# Side chains at a minibinder's interface with head decoration protein D

The target was head decoration protein D from unclassified Caudoviricetes: MPLLVKQSLRSSEPKALTFVDLDGSTDSFPYSAAQRAFLILQNSSGSPVTITLLGDEATAVNRQGITSIDVSAGKSVTVPANGSQVVDLINAGAYLTDANGMPDITGATSVISAALVTA

The starting minibinder had 87 residues: SRRKGKEILKFLEENRKDMNPFSFQILVQIIKIIFLGEDPFDGFAAPPVVIPEEEAKQALIFLVNAMRPQLGLSDKRIEAFKKLIAQ

Here is the predicted structure of the unmutated complex.
Amino acid sequence: MPLLVKQSLRSSEPKALTFVDLDGSTDSFPYSAAQRAFLILQNSSGSPVTITLLGDEATAVNRQGITSIDVSAGKSVTVPANGSQVVDLINAGAYLTDANGMPDITGATSVISAALVTA
Amino acid sequence: SRRKGKEILKFLEENRKDMNPFSFQILVQIIKIIFLGEDPFDGFAAPPVVIPEEEAKQALIFLVNAMRPQLGLSDKRIEAFKKLIAQ
């Protein structure tokens, strides 16, 4: 049941990047719009896997000059078979609004591993 | 800048055969995002964010250091890569 831990790219103590296997039920990560972050995903299976990122307060976003955009379904991310995917989290920020700053990752199994890096 | 990103990608392509394929793919995607501006903007949900080039270089250098055991490259090649990024 992984809670992803921030791995700062600004740290003075470089360590190997740690990937954590997801389990698809209570996967979450700390998110702040004030801190640039990337979610790195690896898929060890021979099939593409689609996961969803969603904060519990993500319902709609308004942009000046357009109607409200519904973000309640979450941000879908597909990780290619035997491959990797990187999400620049600031581009998903409207989907990641969360009361505790801990949006969820759903749809994963243990074939998906993740690393959360902050810049 | 797009020119710097293309230089960095060229180095990666020249070393692809020696690299861990997951590590290669991760670095290519991040370089495309932060140097080439190939980050798909998700419609109207979030505006694009511009990273100053020097901050992008430092972030990539730190990521390369964090991924060092996973890259599959010799220490000599890794230091050459970091020097290319920093230029």

The binder's helix 2 lay across target strands carrying F38, I40 and G83 to D88. The following loop reached target R63, N91 and Y95, while helix 3 met the target's N-terminal stretch from L9 to L17. All structures and binding outcomes here were computed, and none has experimental support. Each design was compared with the baseline, meaning the best design up to that point.

## The loop and its flanking helices

A45→S versus the starting baseline came out equivalent in predicted binding. In the loop, alanine's backbone had hydrogen-bonded to target R63, whereas serine bonded to the backbone of target N91 and rested against A92. Binder F44 also lost its bond to R63, so gains and losses may have cancelled. The mutation was not kept.

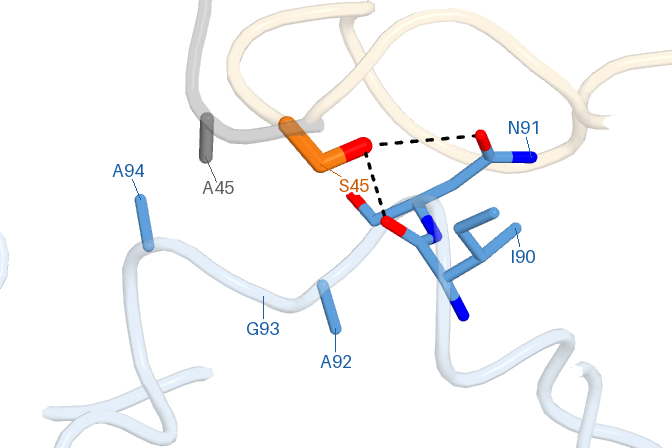
A45→S near target N91 and A92, with the old binder overlaid on the new pose, the old side chain gray, the new one orange and target residues blue. Only one of the repeated predictions is pictured each time, with dashes for its possible hydrogen bonds; the description keeps to bonds found in a majority of the models.

With I26→Y, the binder was expected to bind less tightly, and isoleucine stayed. This helix 2 residue had sat against target I40. The variant could not be placed reliably, so crowding by the larger ring is only a plausible explanation.

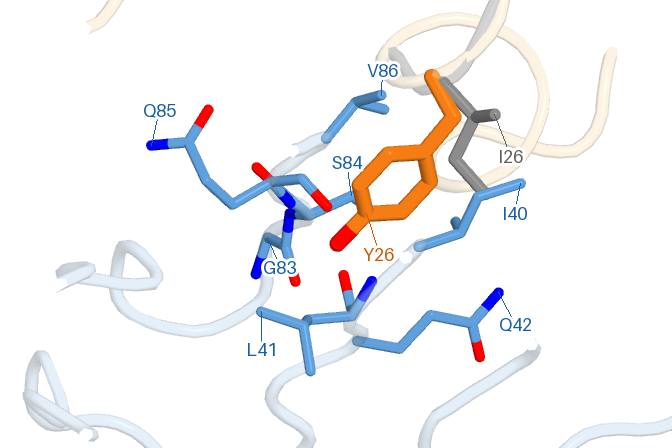
I26→Y overlaid on the earlier pose, near target I40, Q42 and S84.

After A59→F, the binder showed a large predicted gain in affinity and became the baseline. On helix 3, alanine had only grazed target L9 and A119. Phenylalanine pressed against both and reached target F38 and V117, probably filling a hydrophobic hollow that a methyl group left open.

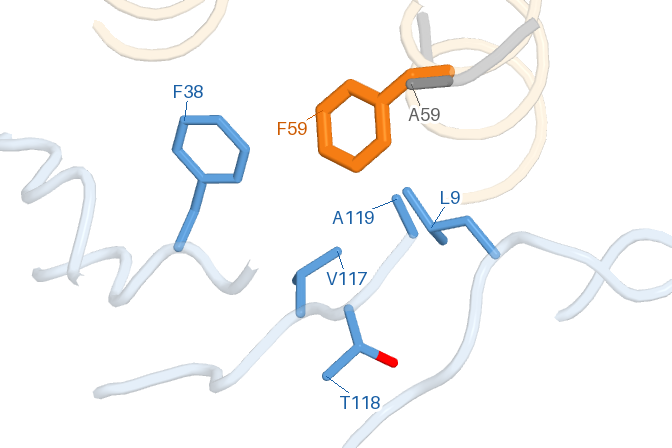
A59→F among target L9, F38, V117 and A119.

What F41→N/D42→P produced was tighter predicted binding, and both loop mutations were carried forward. F41 had leaned on target K75 and N91, while asparagine hydrogen-bonded to target K75, Q85 and the V86 backbone. D42 had no stable contact in this baseline, whereas proline's backbone bonded to target K75. Better polar pairing and a stiffer loop could both have helped, but their effects were not separated.

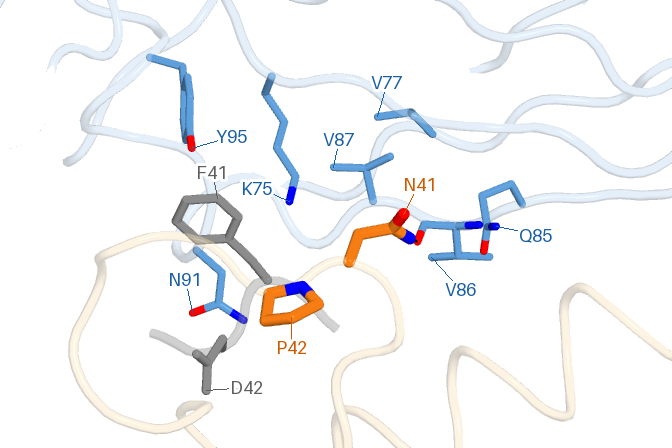
F41→N/D42→P beside target K75, Q85 and V86.

## Helix 2 along the target strands

Q25→S/Q29→Y likely made a looser binder, according to the prediction, and was dropped. Both glutamines had hydrogen-bonded to the target backbone, Q25 at S84 and Q29 at S84 and V86. Serine hardly reached the strand, and tyrosine lay against it without those bonds. Exposed backbone may suit glutamine's long amide, which can both donate and accept hydrogen bonds.

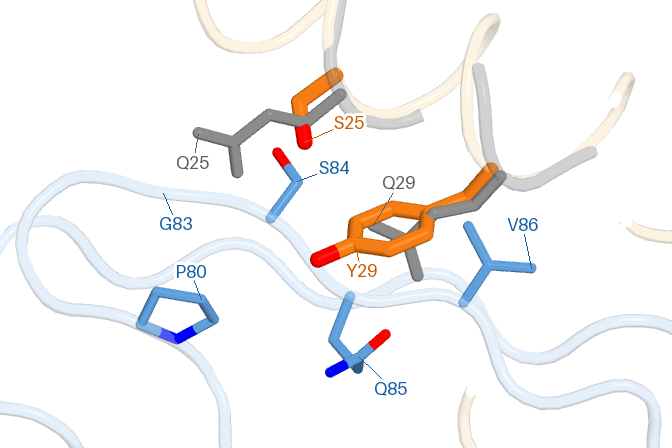
Q25→S/Q29→Y along target G83 to V86.

For variant F22→K, computed affinity matched the baseline, which stayed in place. Like phenylalanine, lysine lay against target Q42, N82 and G83, and it added a hydrogen bond to the target's N43 backbone. Its long carbon chain apparently substituted for the ring on this polar patch.

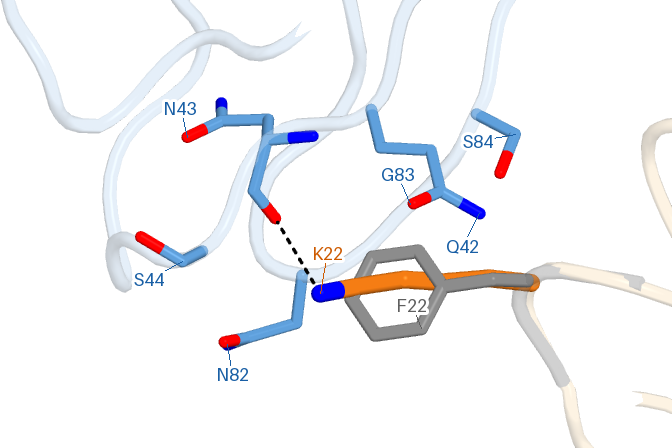
F22→K near target Q42, N43, N82 and G83.

Q25→E/I34→L versus the baseline was predicted to be far weaker and was discarded. Glutamate still hydrogen-bonded to target S84 but lost glutamine's packing against G83. Leucine only brushed target R36 and F38, where isoleucine had sat against F38. Poorer packing and the cost of desolvating a charge may have contributed, though the contacts hardly explain so large a drop.

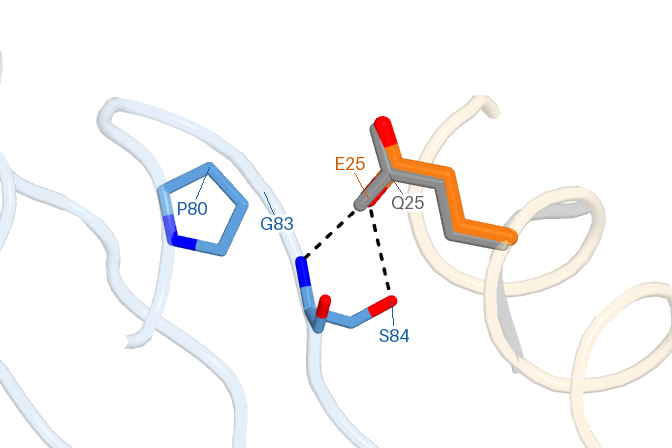
Q25→E beside target P80, G83 and S84.

## The loop and the far end of helix 3

With N41→W/A66→W, the binder was expected to bind much less tightly, so neither was kept. W41 exchanged asparagine's hydrogen bonds for packing against target K75, V77 and V87. W66 spread over target Q7 to L9 and K15 to L17, but lost alanine's backbone-to-backbone bond with L17. The extra surface apparently could not repay the lost polar pairing, although either mutation might have dominated.

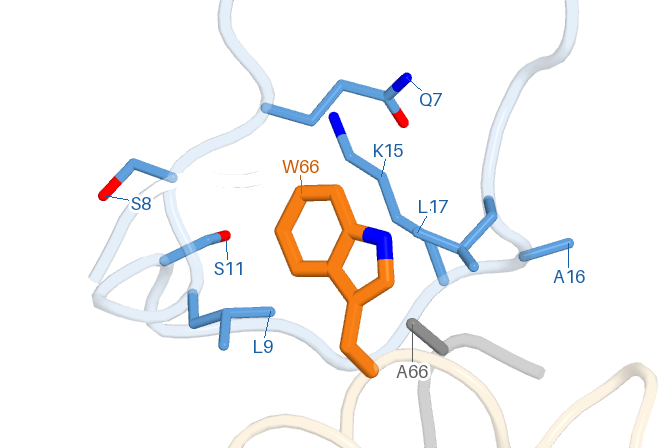
A66→W near target Q7 to L9 and K15 to L17.

After G43→E/P69→S, modelled affinity stayed level, and the baseline stood. Where loop glycine had made little contact, glutamate formed a salt bridge with target K75 and a hydrogen bond with Y95. However, serine gave up proline's contact with target A16, and binder N41 let go of target Q85, possibly offsetting the gain.

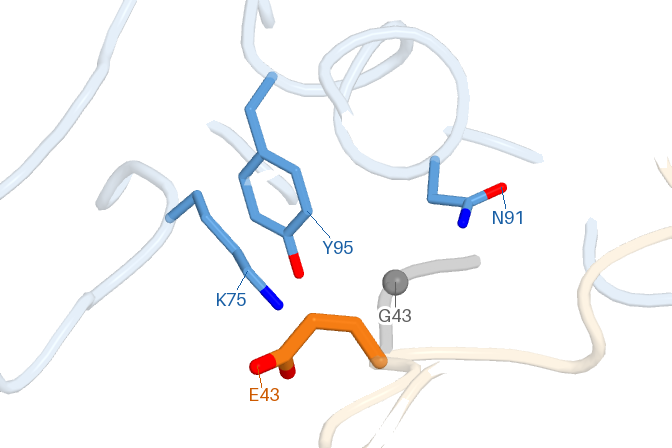
G43→E near target K75, N91 and Y95.

## Helix 3 and the ends of helix 2

What F22→M/F62→M produced was essentially unaltered predicted binding, and neither was adopted. M22 kept most of the ring's contacts around target Q42, while M62 held target L9 but lost R10. Neither position seemed to require an aromatic side chain.

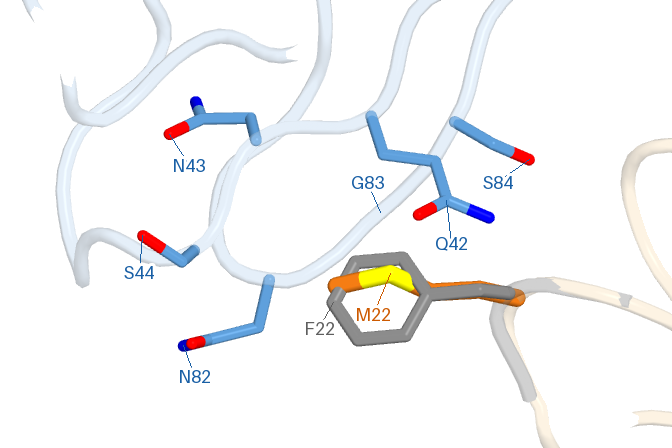
F22→M beside target Q42, N82 and G83.

I51→P/F62→N likely made a tighter binder, as modelled, and this became the baseline. Asparagine lost phenylalanine's contact with target R10 but stayed against L9 and hydrogen-bonded to its backbone. Loop position 51 only skimmed target R36 before and after. The new bond, loop stiffening by proline, or both could account for the gain.

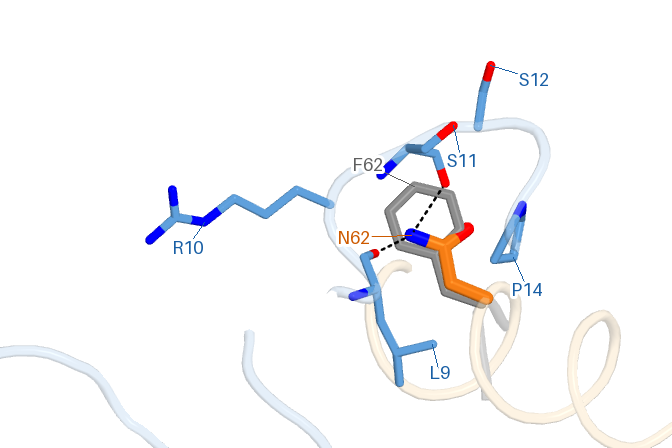
F62→N beside target L9, R10 and S11.

For variant I34→L/N65→D, predicted affinity matched the baseline, and the pair was set aside. This time leucine preserved the packing against target F38, while aspartate lost only a faint contact with target P14. That hints that Q25→E drove the earlier loss, although the backgrounds differed.

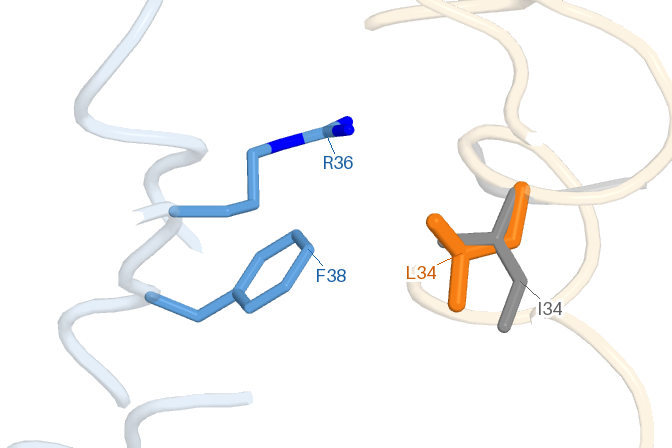
I34→L near target R36 and F38.

N62→L versus the baseline was computed to be equivalent, so asparagine remained. Leucine lost the hydrogen bond but lay against target L9 and R10, and binder Q58 gained a bond to R10. Asparagine's bond therefore looked replaceable, which left room for P51 to have contributed earlier.

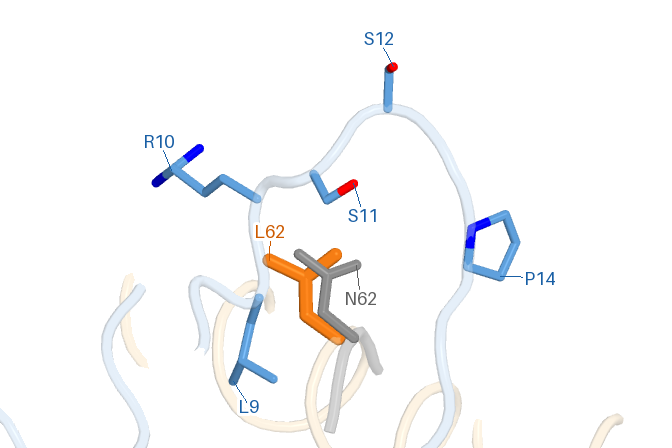
N62→L beside target L9, R10 and S11.

## The loop and the patch around target F38

With I30→M/V49→I, the binder was expected to bind just as tightly, and the baseline held. On helix 2, methionine kept target F38 but lost V86, which binder I33 picked up. In the loop, isoleucine reproduced valine's backbone bond to target R36 and its packing against I90, as might be expected of a conservative swap.

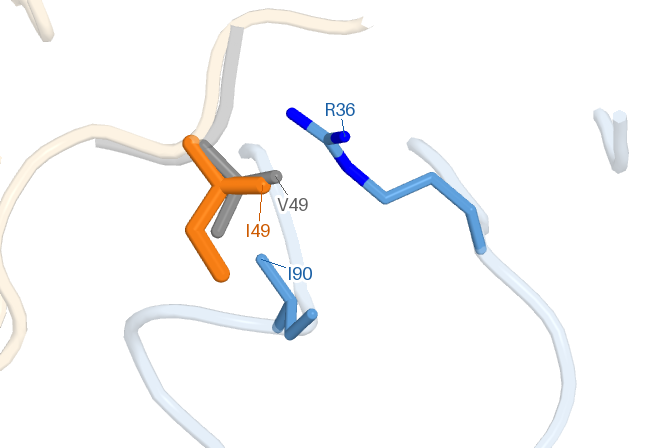
V49→I near target R36 and I90.

After N41→T/F59→Y, the binder showed predicted parity with the baseline, and neither was retained. Threonine stayed against target Q85 and made a backbone bond to K75, but lacked asparagine's bonds to Q85 and V86. Tyrosine kept target L9 and A119 while losing F38 and V117. A new bond from binder Q29 to target Q85 may have compensated.

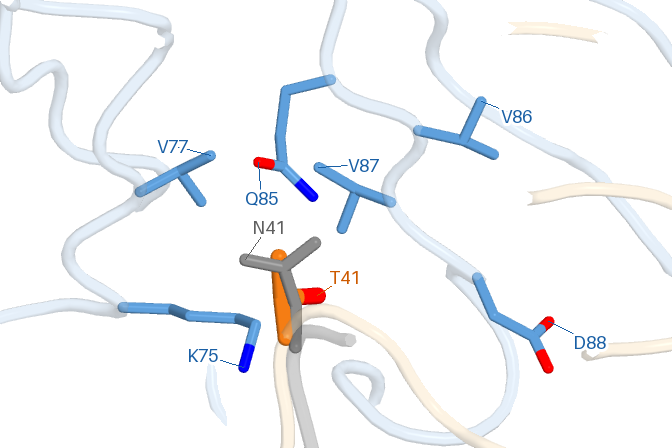
N41→T near target K75, Q85 and V86.

What F44→V/F59→L produced was about the same computed binding, leaving the baseline unchanged. Valine retained target I69 and Y95 from the ring's broader footprint and gained a backbone bond to R63. Leucine, like tyrosine, covered target L9 and A119 without reaching F38 or V117, suggesting that partly filling this hollow could suffice.

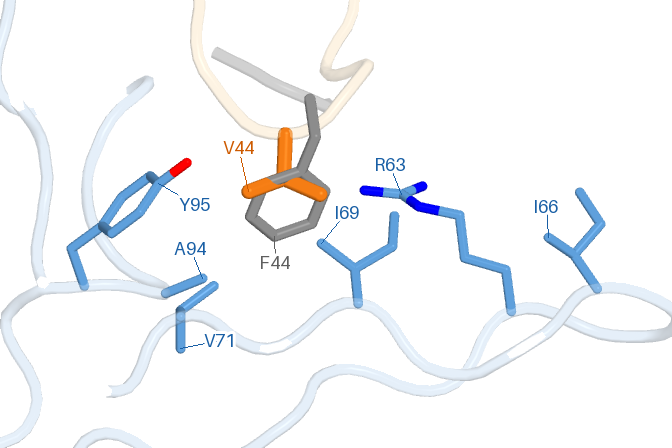
F44→V among target R63, I69, V71 and Y95.

## The whole interface

The best design carried F41→N/D42→P/I51→P/A59→F/F62→N: SRRKGKEILKFLEENRKDMNPFSFQILVQIIKIIFLGEDPNPGFAAPPVVPPEEEAKQFLINLVNAMRPQLGLSDKRIEAFKKLIAQ

Its interface was modelled with confidence, and its predicted binding was far better than that of the start.

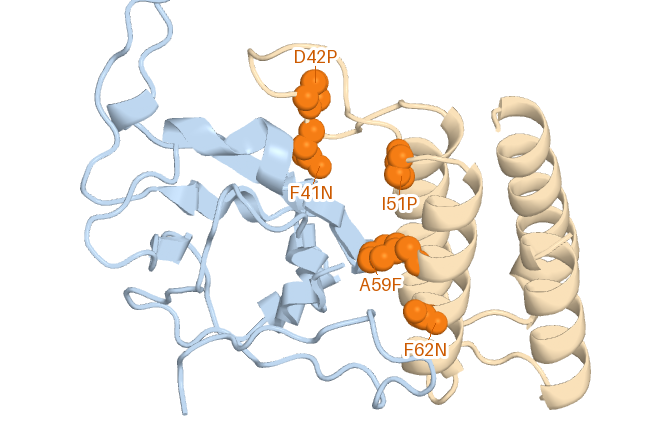
The final complex, with the target pale blue, the binder pale orange and side chains differing from the start as orange spheres.

The predictions favored a large hydrophobic side chain at binder position 59, against target L9 and A119. Along helix 2, they favored glutamines at 25 and 29 to pair with the target backbone, and aliphatic residues at 26, 30 and 34 over target I40 and F38. In the loop, they favored a small polar residue at 41, with prolines at 42 and 51, although these were only tested in pairs of mutations. Alanine at 66 preserved the backbone pairing with target L17, while binder positions 22, 44 and 62 accepted varied side chains.

The predictions argued against tyrosine at 26, replacing both glutamines, Q25→E combined with I34→L, and tryptophans at 41 and 66 together. Bulk appeared useful where it filled a nonpolar space and costly where it displaced hydrogen bonds to the target's backbone.